# Nanobody mutations at an arginine-rich face of a helix-turn-helix regulator

Arginine is a demanding residue to cover: its charged tip is costly to remove from water, while its long stem offers nonpolar surface. The site considered here, on a helix-turn-helix transcriptional regulator from Rhodobacterales, mixes several arginines with hydrophobic side chains, and the binder, a nanobody (VHH), must accommodate both. All structures and binding changes come from computational prediction, and none is measured in the laboratory.

Target sequence: MTYIPALQALADPTRRALLDRLRLGPASAGRLAQGFRVSRPAVSQHLRVLVCAGLLDVSACGARRIYRLRPEGLEALRGYLDALCHDARMGTPPDAPPSA

Starting nanobody: QVQLQESGGGTVQPGGSLKLSCSAAPEPGYSIDAAGWFRQAPGQEREFVAGINWDKGDTYYADSVKGRFTISRDNAMNAVYLQMNSVKAEDTAVYYCAAFGERRSGGGSQYELYWGQGTQVTVSS

Structure prediction before any mutation:
Amino acid sequence: MTYIPALQALADPTRRALLDRLRLGPASAGRLAQGFRVSRPAVSQHLRVLVCAGLLDVSACGARRIYRLRPEGLEALRGYLDALCHDARMGTPPDAPPSA
Amino acid sequence: QVQLQESGGGTVQPGGSLKLSCSAAPEPGYSIDAAGWFRQAPGQEREFVAGINWDKGDTYYADSVKGRFTISRDNAMNAVYLQMNSVKAEDTAVYYCAAFGERRSGGGSQYELYWGQGTQVTVSS
Repeated sequence: MTYIPALQALADPTRRALLDRLRLGPASAGRLAQGFRVSRPAVSQHLRVLVCAGLLDVSACGARRIYRLRPEGLEALRGYLDALCHDARMGTPPDAPPSA
Repeated sequence: QVQLQESGGGTVQPGGSLKLSCSAAPEPGYSIDAAGWFRQAPGQEREFVAGINWDKGDTYYADSVKGRFTISRDNAMNAVYLQMNSVKAEDTAVYYCAAFGERRSGGGSQYELYWGQGTQVTVSS
């Protein structure tokens, strides 16, 4: 399942706030650090986790790296949650075994 | 709690212009880091339109509005604007202002994204 890295990345409140900030447009790590009360190395580490989880893209703009939301990044997690919500609404079959 | 109020919506002809405004009432302990505009047409998902960094004023636009729309802000008025030029039928939507920032309190900082209530823009002949 490809949704687990995204779920784990979203567990941290600073990483969720970074994602919310990036909904308003792309930004460099330095720009993002200006908006948060965490060190520049801490912001860079959070951004690395978000990139590795597939939630952000990074590109070069001159000497700086620019981070932006990756549109496909939450697709697997959304699919898992949608399926879970559907099964809860329709009820779990009484004889169905857990998935292997 | 930051309150955002949009204004300036209405009906405009294709090819025309319209300027939207959004103001944030002053709130102790809250500082805006970025603001932007989103829109939602009937039956469609909300989409990003434009964003602006509060400090330096750097701007970003969705491809569908580049060259036609301009976002700006006024730090003294706690206001953000969207100048809409050369409007098309596809621009018809409810437009929402959003602001992201830090909320300082006695126990620490929290970072929140706030939304306005929306203002209708209708592009009609």

Residues are numbered sequentially along each chain, without an antibody numbering scheme. All mutations are in the nanobody. Each mutant is built on and compared with the reference, the best design so far, which is initially the starting sequence.

## CDR2 and CDR3 on the helical face

The first mutant combines K56R, F100Y and S109Y. Binder K56 rests against target R31, F100 lies across target A17, D20, R21 and F36, and S109 only grazes target R37. Relative to the reference, these mutations greatly weaken the predicted association. No reliable binding arrangement emerges. All three side chains grow, so crowding is plausible, but no single mutation can be blamed.

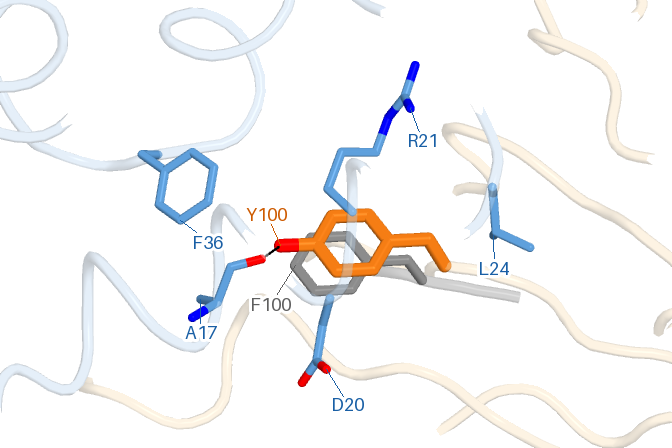
F100Y near target A17, D20, R21, L24 and F36, with the old side chain in gray, the new one in orange and target residues in blue. These views use one predicted model apiece and draw its polar contacts as dashes; some don't hold up in repeat predictions, and the text doesn't count them.

D58Q, A98L and L113N alter a salt bridge to target R31, a marginal contact with target L24, and a leucine lying against target D20, R23 and L24, respectively. In terms of predicted binding, this is a large step backward. The nanobody cannot be placed with confidence. Lost charge, added bulk or the replacement of a hydrophobic contact by a polar amide could each contribute.

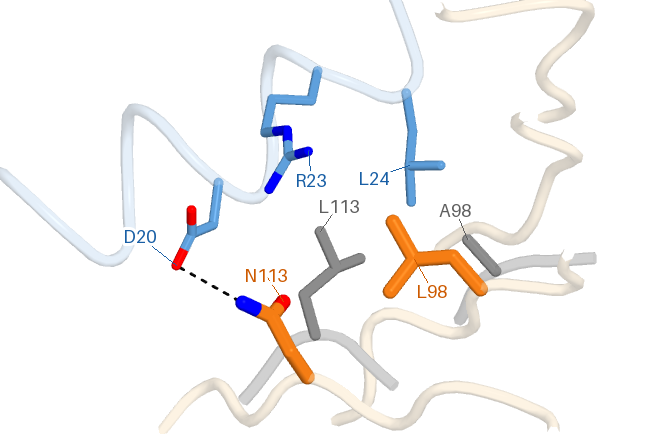
L113N and A98L with target D20, R23 and L24.

E102G removes a CDR3 glutamate that leans on target R37 and forms a salt bridge with it. When this mutant is modeled, the complex is stabilized, and it becomes the reference. G102 has no steady target contact, and binder Y111 leaves target F36. However, binder R104 gains a backbone hydrogen bond to target R37, binder G108 pairs backbone to backbone with target F36, and binder S109 settles against target T14. Glycine probably lets the loop adopt a fit worth more than the salt bridge.

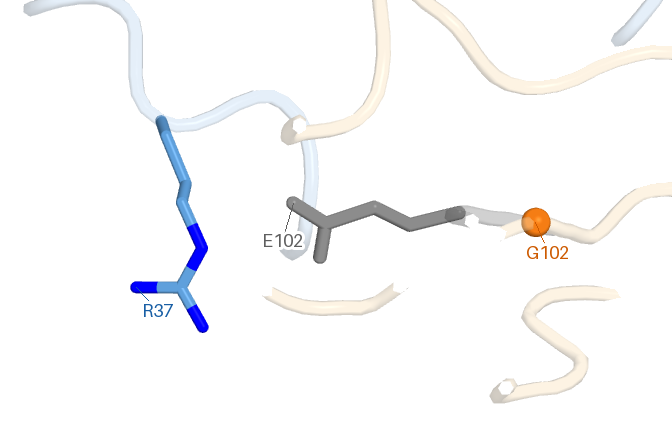
E102G beside target R37.

## Around target R21 and R31

D33E lengthens the CDR1 aspartate that forms a salt bridge with target R21. The prediction marks this as probably a neutral change, and it is not kept. E33 retains the bridge and reaches target G35, while binder N53 loses its hydrogen bond to R21. The extra length seems tolerable with the charge preserved.

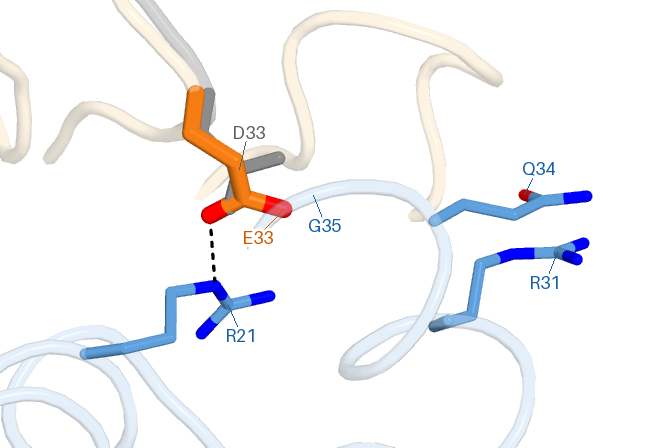
D33E among target R21, R31, Q34 and G35.

A35S adds a hydroxyl to a residue at the fringe of target L24. Predicted binding strength persists at about the same level, so the reference stays. S35 remains peripheral, but target R31 trades binder K56 and D58 for D33 and N53, and the backbone bond from binder G108 to target F36 disappears. These exchanges apparently balance, suggesting that R31 can accept different partners.

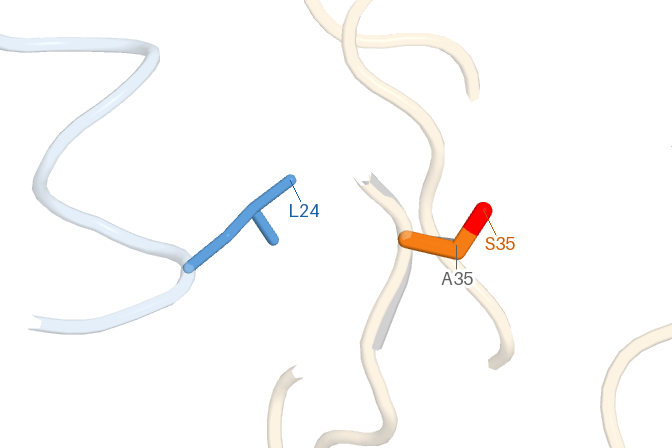
A35S beside target L24.

F100L replaces the CDR3 ring that spans target A17, D20, R21 and F36. The computed affinity comes out far behind that of the reference. Leucine still meets D20, R21 and F36 but no longer reaches A17. Hydrophobicity alone seems insufficient here, probably because a broad, flat ring fills this surface better than a shorter, branched side chain.

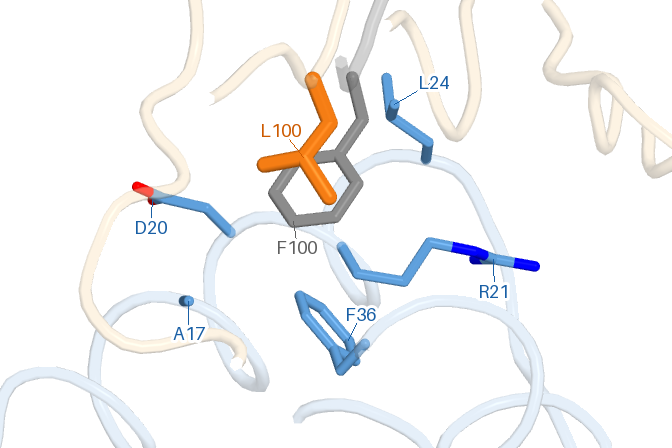
F100L against target A17, D20, R21, L24 and F36.

N53S shortens a CDR2 residue that hydrogen-bonds to target R21 and rests against target R31. The predicted association is essentially unaltered, and N53 is retained. Serine only brushes the two arginines, so the neutral amide's contacts appear to contribute little.

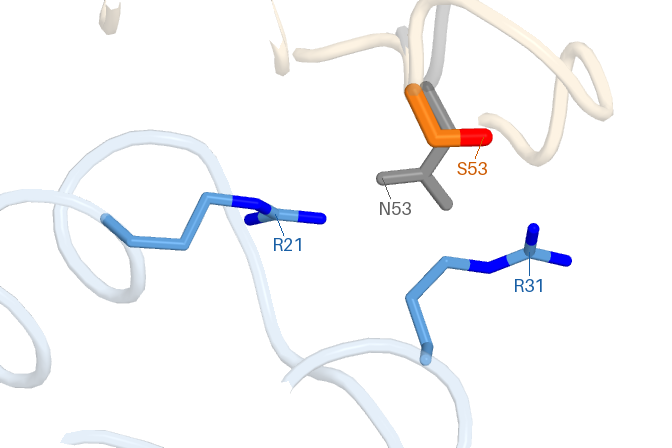
N53S near target R21 and R31.

## The flanking loops and the surroundings of target L24

D58V, Y60S and S109N are introduced together. Binder D58 forms a salt bridge with target R31, Y60 covers target G25 and P26 and hydrogen-bonds to the P26 backbone, and S109 meets target T14. For modeled binding, the mutant is a step backward. V58 has no steady contact, although binder D55 takes over the bridge to R31. S60 touches only P26, and N109 stays on T14. Losing the tyrosine's coverage is a plausible cost, but its effect is not isolated.

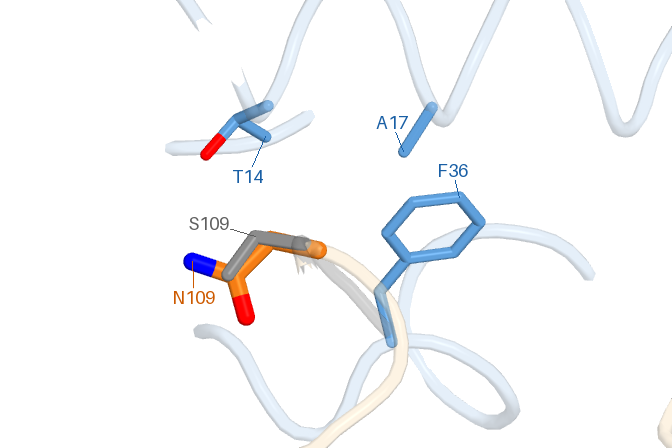
S109N with target T14, A17 and F36.

G36A adds a methyl group at a binder position that scarcely reaches target L24. In the model, the complex is destabilized. A36 now presses against L24, while binder Y60 loses contact with target G25. The methyl may hold the surfaces slightly apart, so the new hydrophobic contact need not mean a better fit.

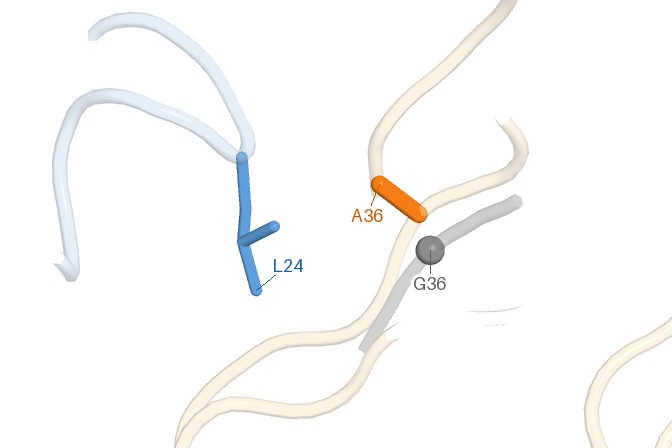
G36A beside target L24.

The next mutant carries A35K, G36L and F100L, changing two small residues at the edge of target L24 and the ring over target A17, D20, R21 and F36. It is predicted to be a much poorer binder, and no dependable complex is obtained. F100L is already costly alone, so the effects of the lysine and the bulk at position 36 cannot be read separately.

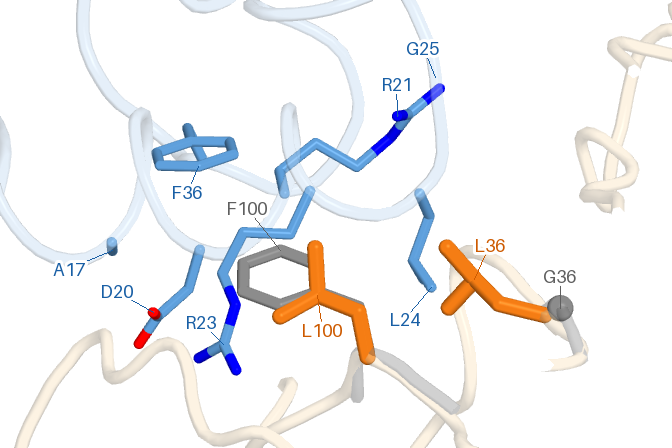
F100L and G36L, with the mutant laid onto the reference pose, near target A17, D20, R21, R23, L24, G25 and F36.

G51Y places an aromatic ring where a CDR2 glycine lies just within reach of target L24. The expected strength of binding shrinks sharply. The mutant finds no well-defined position on the target. Tyrosine probably lacks room here or disturbs the local backbone, though there are no reliable contacts to confirm either explanation.

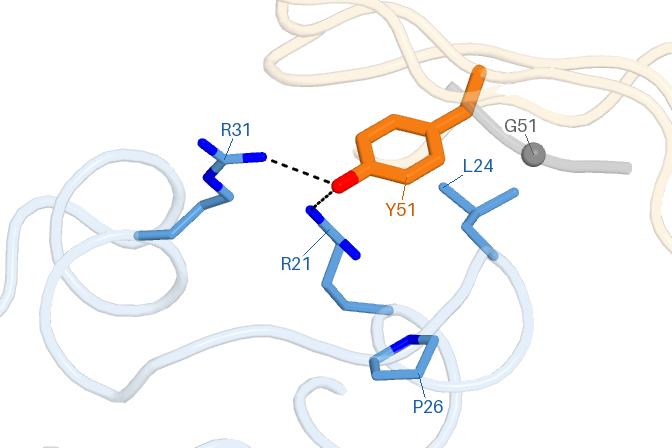
G51Y near target R21, L24, P26 and R31.

S109D puts a charge on the CDR3 residue that rests against target T14. Its predicted affinity comes out behind that of the reference. D109 touches target P13 instead and forms no salt bridge. A carboxylate without a cationic partner may pay for lost hydration, even on an arginine-rich target.

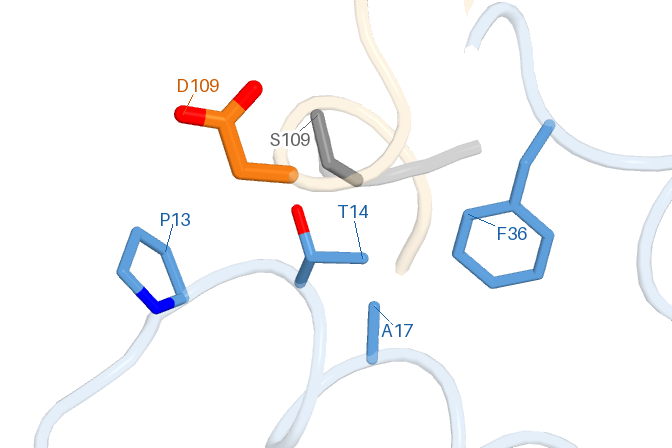
S109D with target P13, T14, A17 and F36.

## CDR1 and CDR2 at the helix carrying target R31

I52L, N53D and D55Y change a short stretch of CDR2. Binder I52 is marginal to target L24, N53 contacts target R21 and R31, and D55 only skims target R31 and Q34. Together, the mutations strengthen the predicted association, and all three join E102G in the new reference.

L52 remains marginal, D53 forms salt bridges with both arginines, and Y55 lies against R31 and Q34 and hydrogen-bonds to Q34. Target R31 also gains a salt bridge and a backbone hydrogen bond with binder D33, while losing its bridge to binder D58. Acids around the arginine tips and a ring alongside R31 offer a reasonable explanation, but no mutation can take individual credit.

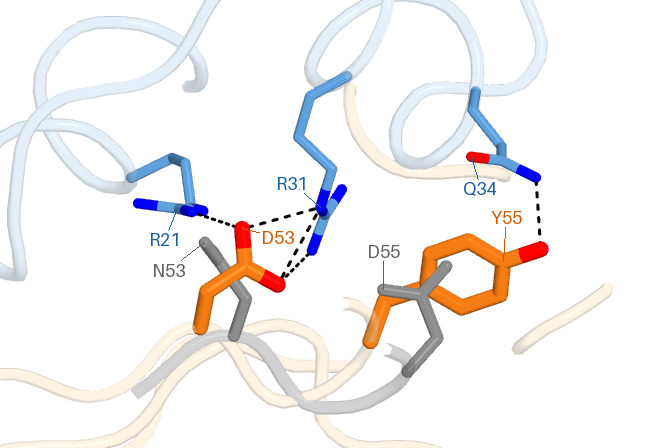
N53D and D55Y with target R21, R31 and Q34.

D33Q neutralizes the binder aspartate that now bridges target R21 and R31 and has a backbone hydrogen bond to R31. In terms of computed binding, it is a large step backward. Q33 touches only target G35, and the return of the bridge between binder D58 and R31 does not compensate. Since the similarly sized glutamate is tolerated in the earlier reference, lost charge is the likely cause.

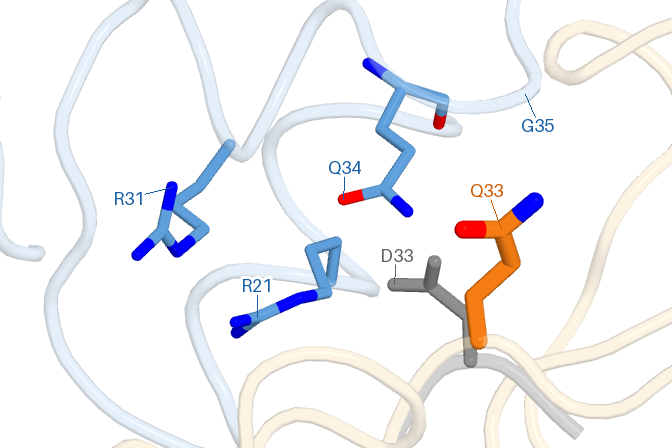
D33Q among target R21, R31, Q34 and G35.

K56M removes the charge from a binder lysine that rests against target R31 and lies near the like-charged target R64. The modeled complex is essentially unaffected, and the mutation is not adopted. Methionine preserves the R31 contact and removes the nearby positive charge, which suggests that any repulsion is minor.

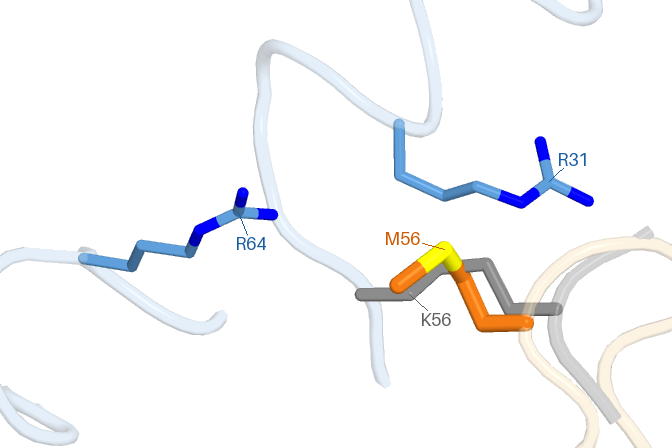
K56M with target R31 and R64.

## CDR3 between target L24 and F36

A99T, F100L and G107M change the ring over target A17, D20, R21 and F36, along with two small binder residues: A99, on the margin of target L24, and G107, which grazes target F36 and R37. The prediction indicates a far weaker binder, with no trustworthy placement on the target. Losing the phenylalanine may account for much of this, leaving the other two mutations unresolved.

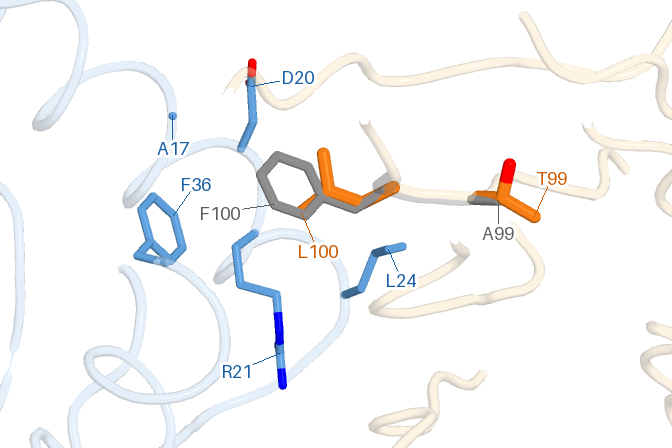
F100L and A99T, with the mutant laid onto the reference pose, near target A17, D20, R21, L24 and F36.

## What the predictions favor at this site

The best design overall carries I52L, N53D, D55Y and E102G. It has a confidently modeled interface and is predicted to bind better than the starting nanobody.

Final nanobody: QVQLQESGGGTVQPGGSLKLSCSAAPEPGYSIDAAGWFRQAPGQEREFVAGLDWYKGDTYYADSVKGRFTISRDNAMNAVYLQMNSVKAEDTAVYYCAAFGGRRSGGGSQYELYWGQGTQVTVSS

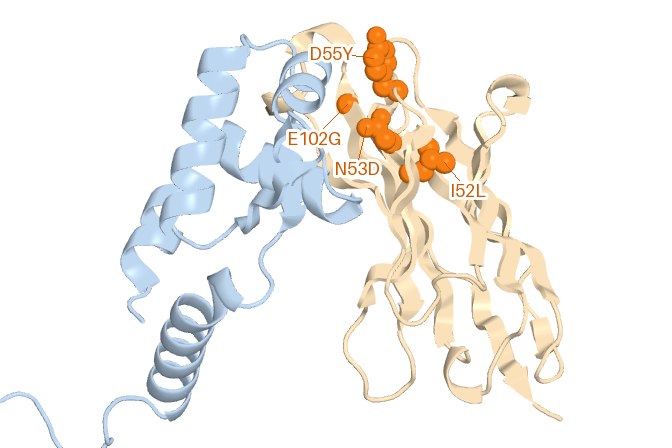
The whole final complex, with the target in pale blue, the nanobody in pale orange and side chains that differ from the start as orange spheres.

The predictions favor an acid at binder position 33, facing target R21 and R31, and phenylalanine at 100, spanning target A17, D20, R21 and F36. D53 and Y55 complement the R31 region, although their support comes from a combined mutant. Glycine is preferred to glutamate at 102, apparently letting the CDR3 backbone meet target F36.

Binder A34, F38, F48 and L113 surround target L24, Y60 covers target G25 and P26, and framework E45 pairs with target R78. These contacts are part of the final model, but none is tested alone.

The predictions argue against neutralizing binder position 33, reducing F100 to leucine, enlarging the glycines at 36 and 51 beside target L24, or placing an unpaired acid at 109. Overall, they favor carboxylates where target arginines converge, an aromatic ring on the helical face, and room for the target's leucine.